# Tuning a nanobody against kinase-associated lipoprotein B

The target, kinase-associated lipoprotein B from Bacillales (possibly one domain of it): MNHAGFTAGSLVRASYKTGEYIGEVVEQSSPAKAAVKILAVVKHPKQGNLHHPDNPDVAFFHQRRALSYQEIALMPIETIRPYQGSVPDYHQSLQQALEADMEEMRRTIRFAEKCLAELEQLKKEY

The starting binder, a nanobody: QVQLQESGGGLVQAGGSLRLSCAASGSIGIIKFMGWYRQAPGKQREFVAISYGGKTTYAGSVKGRFTISRDNAKNTVYLQMNSLEPEDTAVYYCNVLHLLDQYWGQGTQVTVSA

The site lies mostly on the target's strands, where hydrophobic Val26, Ala35, Ile72 and Leu74 mix with Tyr16, Glu27, Ser30, Lys33 and Glu71. The binder meets it with framework residues and all three variable loops, CDR1 to CDR3. Numbering is sequential along each chain and follows no antibody scheme.

All structures here, and the effect of every swap, come from computer prediction rather than measurement.

## Step 1: Y52V/Q102R

Q: What happens with valine at CDR2 position 52 and arginine at CDR3 position 102?

A: Y52V/Q102R is predicted to diminish binding, so the starting design stays. There, binder Tyr52 rests against target Val26, and binder Gln102 hydrogen-bonds to target Tyr16. The variant cannot be placed reliably on the target, and either swap could be responsible.

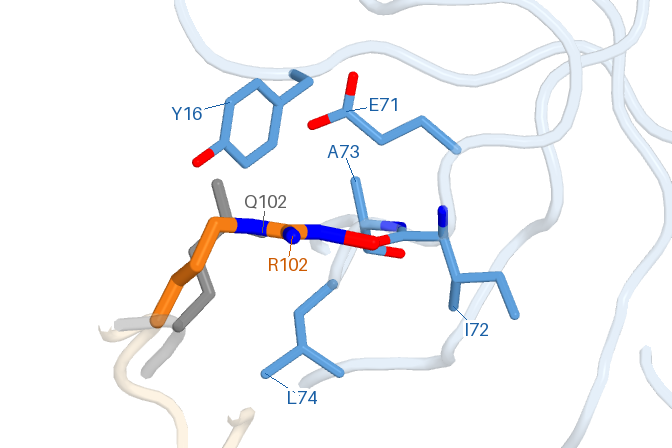
Q102R near target Tyr16 and Glu71 to Leu74, with the old side chain gray, the new one orange and target residues blue. Dashes in these pictures mark polar contacts in a single prediction; the discussion ignores those that don't recur across predictions.

## Step 2: Q102E

Q: How does the binder fare when the amide at 102 becomes a carboxylate?

A: Q102E comes out far ahead in the prediction and becomes the best design so far. Glu102 keeps the hydrogen bond to target Tyr16 and now also presses against that residue. A charged carboxylate is plausibly a better partner for the tyrosine hydroxyl.

Contacts shift elsewhere too. Binder Phe33 reaches target Ile72, and binder Tyr37 moves its hydrogen bond from the Ile72 backbone to target Glu71. Binder Gln44 trades hydrogen bonds for contact with target Gln63.

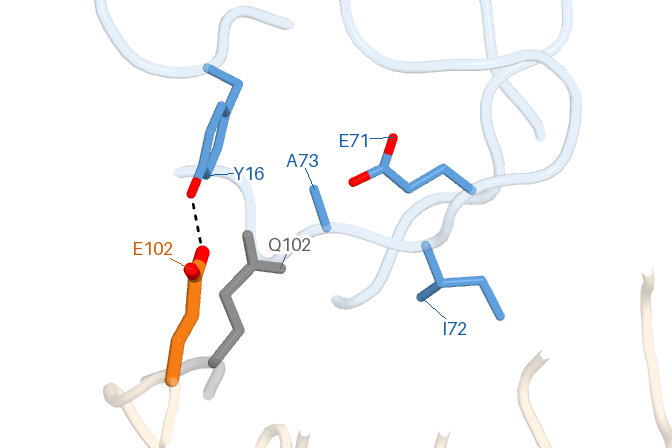
Q102E beside target Tyr16, Glu71, Ile72 and Ala73.

## Step 3: L99G/E102Q

Q: What if CDR3 takes glycine at 99 and returns to glutamine at 102?

A: L99G/E102Q falls far behind in the prediction and is dropped. Gln102 only grazes target Tyr16, without the hydrogen bond, and binder Leu100 loses contact with target Ser30 and Ala32. Binder Leu99 has little contact to lose, though glycine may loosen the loop. Given step 2, undoing Glu102 probably explains much of the loss.

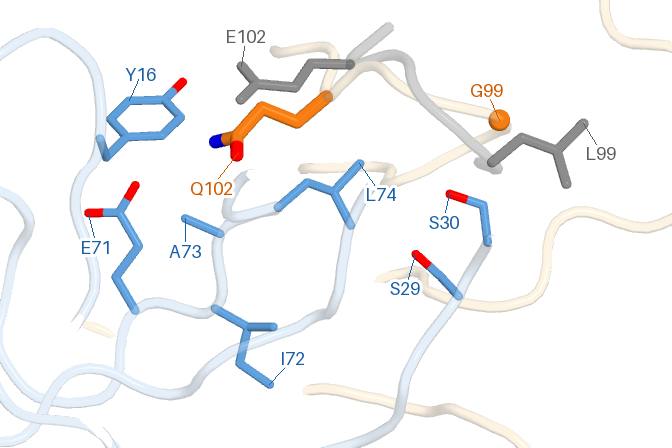
L99G/E102Q with target Tyr16, Ser29, Ser30 and Glu71 to Leu74.

## Step 4: K32R/L100F

Q: What do arginine at CDR1 position 32 and phenylalanine at CDR3 position 100 do?

A: The prediction puts K32R/L100F behind the best design so far. Arg32 preserves lysine's salt bridge to target Glu27. Phe100 keeps the backbone hydrogen bond to target Lys33, but its packing shifts from that residue to target Pro31. Binder Glu102 also sits less snugly against target Tyr16. Neither swap can be singled out.

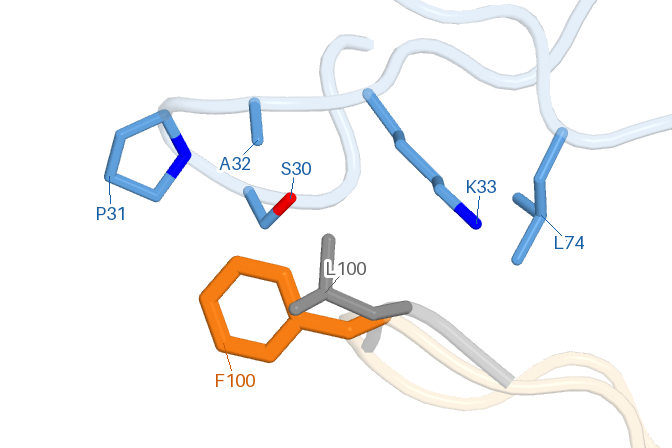
L100F among target Ser30, Pro31, Ala32, Lys33 and Leu74.

## Step 5: F33V/E102K

Q: How does valine at CDR1 position 33 work alongside lysine at 102?

A: F33V/E102K is predicted to diminish binding sharply, and no dependable complex emerges. Before the swaps, binder Phe33 spans target Val26, Glu27, Ala35 and Ile72. Valine probably covers less of that patch, while lysine cannot accept a hydrogen bond from target Tyr16 as glutamate can. Both may contribute.

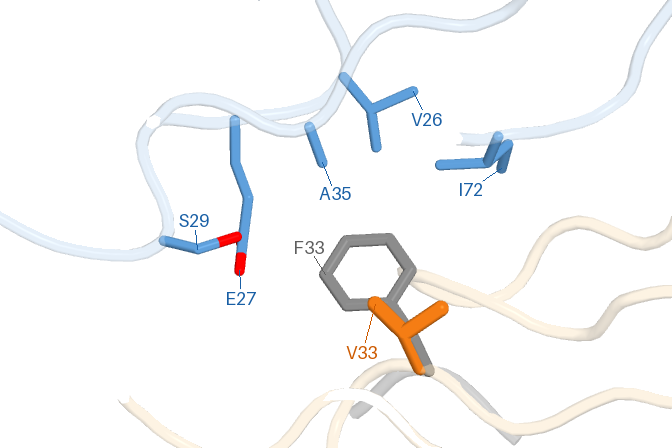
F33V, laid onto the earlier design's pose, with target Val26, Glu27, Ser29, Ala35 and Ile72.

## Step 6: K32Y/T57A

Q: What follows from tyrosine at 32 and alanine at CDR2 position 57?

A: K32Y/T57A comes out far behind in the prediction. Lysine's salt bridge to target Glu27 disappears, and Tyr32 merely skims the surface. Ala57 leans on target Gln70 but lacks threonine's hydrogen bond to its backbone. Binder Leu100 and Glu102 lose some packing as well, so the cost may have several sources.

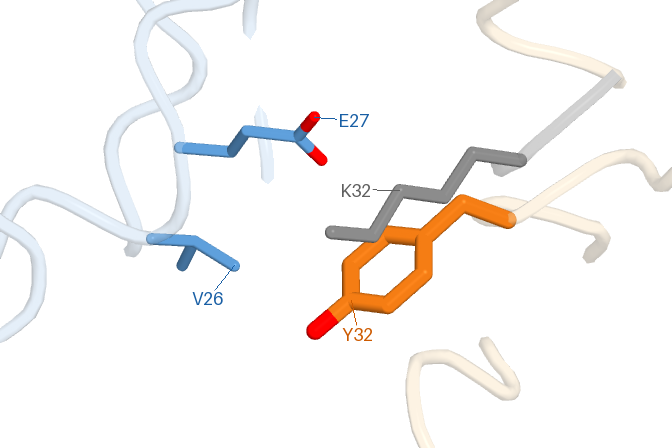
K32Y next to target Val26 and Glu27.

## Step 7: F33L/D101V

Q: What about leucine at 33, paired with valine at CDR3 position 101?

A: F33L/D101V is predicted to diminish binding greatly. The variant's placement is too uncertain to read new contacts. In the best design so far, Asp101 only brushes target Leu74, whereas Phe33 covers a broad patch. That makes the lost ring a natural suspect, though aspartate could matter for the shape of CDR3.

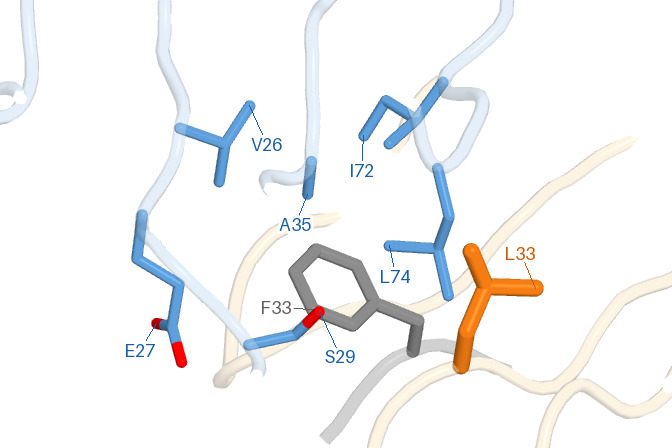
F33L with target Val26, Glu27, Ser29, Ala35, Ile72 and Leu74.

## Step 8: E102F

Q: How does an aromatic ring at 102 compare with glutamate?

A: E102F lands far behind in the prediction, with no trustworthy bound arrangement. Phenylalanine could in principle stack against target Tyr16, but its side chain cannot make glutamate's hydrogen bond. This suggests that the spot needs polar chemistry.

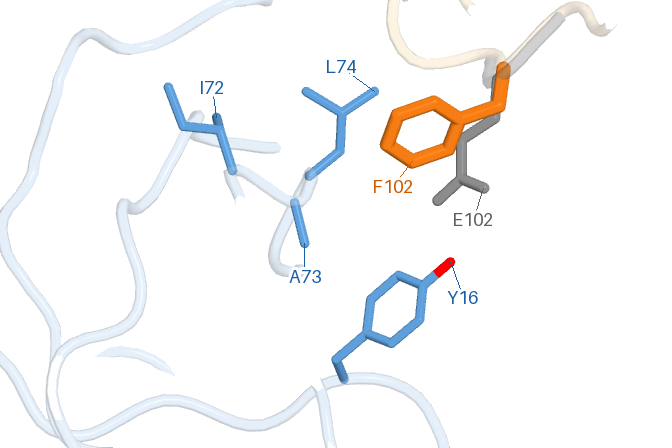
E102F, superimposed on the earlier design's pose, near target Tyr16, Ile72, Ala73 and Leu74.

## Step 9: E102M

Q: And what does a flexible methionine do at 102?

A: E102M is predicted to diminish binding by a wide margin. Met102 makes only glancing contact with target Tyr16 and Leu74, and the hydrogen bond is gone. Binder Leu100 also slips off target Ala32. Methionine has roughly glutamate's reach, so length alone seems insufficient.

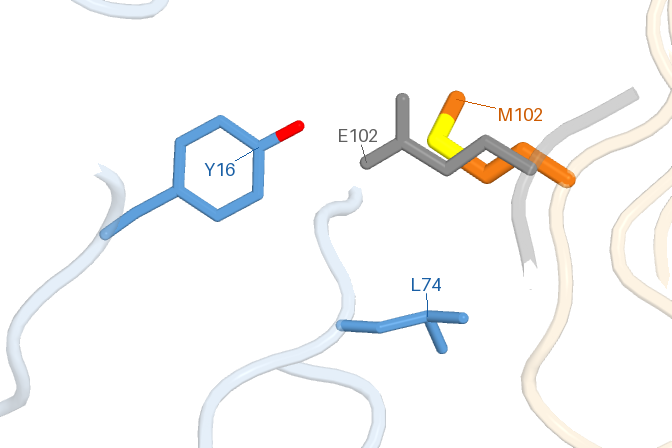
E102M alongside target Tyr16 and Leu74.

## Step 10: L97V

Q: What is the effect of trading leucine for valine at CDR3 position 97?

A: In the prediction, L97V comes out far behind. Leu97 nestles against target Ile72 and Leu74, while the valine variant has no reliable position on the target. Valine is also hydrophobic, but it is shorter and branches closer to the backbone, so it may fail to reach those residues.

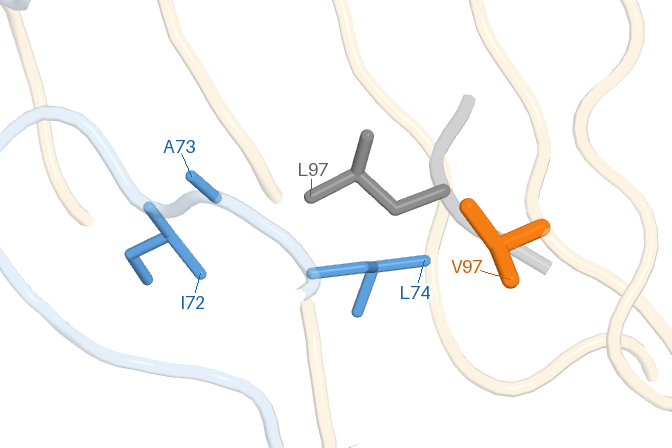
L97V facing target Ile72, Ala73 and Leu74.

## Step 11: K32Y

Q: How does tyrosine at 32 behave when binder Thr57 is left in place?

A: K32Y alone is predicted to diminish binding steeply. Tyr32 still lies against target Glu27 but cannot form lysine's salt bridge, and binder Phe33, Leu100 and Glu102 each lose some packing. This swap could therefore account for step 6 by itself, probably through the missing positive charge.

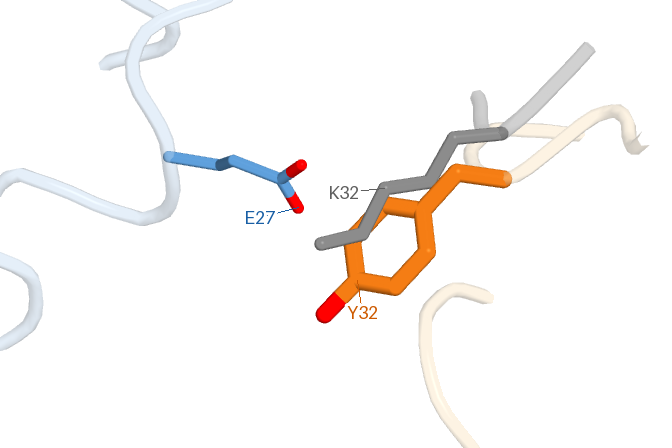
K32Y beside target Glu27.

## Step 12: T57Q

Q: What does glutamine bring to position 57?

A: T57Q comes out behind in the prediction, so the best design so far still carries only Q102E. Threonine's hydrogen bond to the backbone of target Gln70 gives way to faint contact with target Lys37 and Gln70. The longer side chain may fit this spot less comfortably.

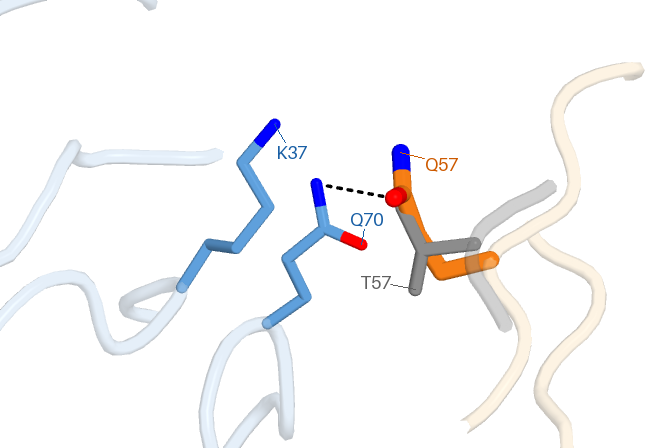
T57Q near target Lys37 and Gln70.

## Step 13: T57S/L100D

Q: What happens with serine at 57 and aspartate at 100?

A: T57S/L100D is predicted to boost binding, and both swaps join Q102E in the best design so far. Asp100 gives up leucine's packing against target Ser30 and Ala32 and hydrogen-bonds to Ser30 instead. It keeps both the packing and the backbone hydrogen bond with target Lys33, whose positive charge may also suit an acid.

Ser57 loses threonine's hydrogen bond to target Gln70. The contacts thus point toward Asp100 as the source of the gain, but neither swap is tested alone.

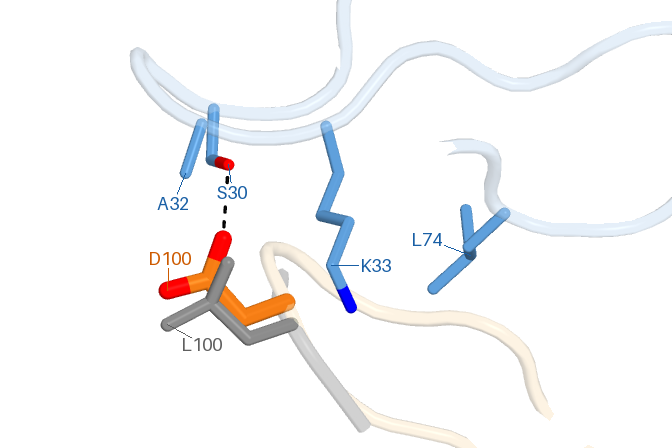
L100D among target Ser30, Ala32, Lys33 and Leu74.

## Step 14: Y58M

Q: How does methionine compare with tyrosine at CDR2 position 58?

A: Y58M leaves predicted binding about level and is not kept. Either side chain only brushes target Gln70, which may explain the tolerance. Neighboring binder Ser57 gains packing against Gln70 and a hydrogen bond to its backbone without evident benefit, so that bond may matter little by itself.

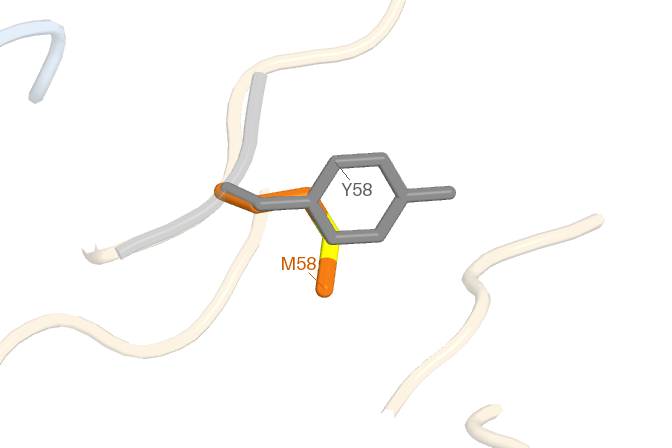
Y58M, with no target residue close enough to be drawn.

## Step 15: F33M/Y52H

Q: What comes of methionine at 33 together with histidine at 52?

A: The prediction places F33M/Y52H far behind, and it yields no convincing complex. In the best design so far, Phe33 and Tyr52 both lie against target Val26 and Ile72. A flexible chain and a smaller, more polar ring probably cover this hydrophobic surface less well, though their separate effects are unknown.

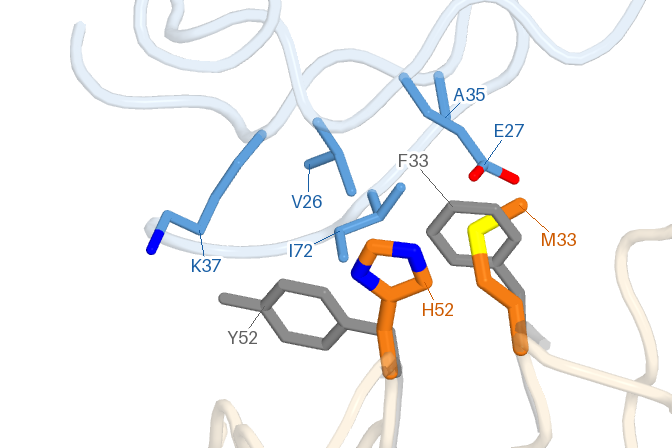
F33M/Y52H with target Val26, Glu27, Ala35, Lys37 and Ile72.

## Step 16: L99Q

Q: What if the leucine at 99 becomes a polar glutamine?

A: L99Q comes out roughly even in the prediction, and leucine stays. Both residues hydrogen-bond to target Ser29 through their own backbone, which is probably why the side chain makes little difference. Binder Ser57 also settles against target Gln70.

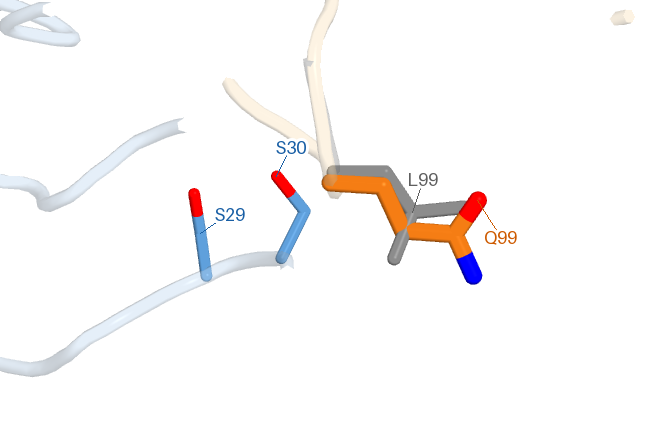
L99Q next to target Ser29 and Ser30.

## Step 17: Y52N

Q: How does the binder respond to asparagine at 52?

A: Y52N is predicted to diminish binding strongly and is dropped. Tyr52 rests on target Val26 and Ile72, whereas Asn52 hardly reaches target Val26 and Glu27. Binder Phe33 also loses contact with Ile72, and framework residues Tyr37, Gln44 and Arg45 rearrange their contacts. The large ring likely helps seat the binder, consistent with the losses in the valine and histidine variants.

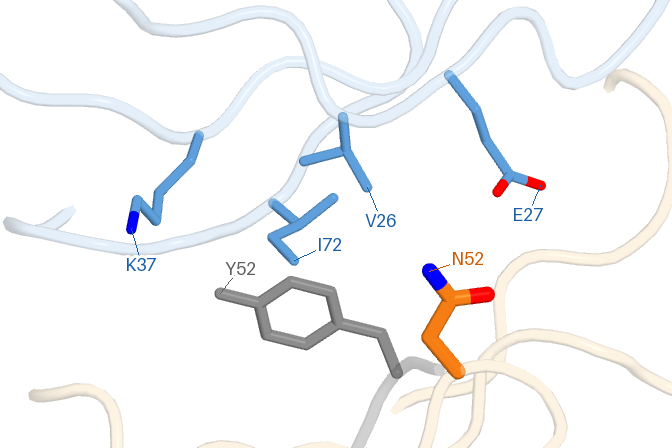
Y52N near target Val26, Glu27, Lys37 and Ile72.

## The final design: T57S/L100D/Q102E

The best design overall comes from step 13 and is far ahead of the start in the prediction, with a confidently modelled interface.

Its sequence: QVQLQESGGGLVQAGGSLRLSCAASGSIGIIKFMGWYRQAPGKQREFVAISYGGKTSYAGSVKGRFTISRDNAKNTVYLQMNSLEPEDTAVYYCNVLHLDDEYWGQGTQVTVSA

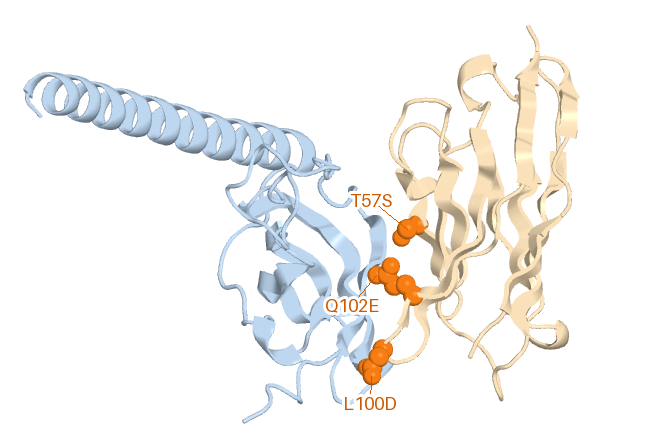
The whole final complex, with the target pale blue, the binder pale orange and the side chains of T57S/L100D/Q102E as orange spheres.

## What this target wants from a binder

The predictions favor large hydrophobic side chains over target Val26, Ala35, Ile72 and Leu74. Binder Phe33, Tyr52 and Leu97 supply them, beside Ile50. Shrinking 52 or 97 is costly by itself, and every variant lacking Phe33 falls far behind, though always with a second swap present.

Around that patch, the predictions favor matched polar partners. Glutamate at binder position 102, facing target Tyr16, is the clearest gain. Lysine at 32 pairs with target Glu27, and aspartate at 100, introduced together with serine at 57, meets target Ser30 and Lys33. Framework Tyr37, Gln44 and Phe47 extend the interface but go untested. Binder position 58 tolerates methionine, and 99 tolerates glutamine.

The predictions argue against neutral or positive side chains at binder position 102, tyrosine at 32, glutamine at 57, and smaller side chains over the hydrophobic patch.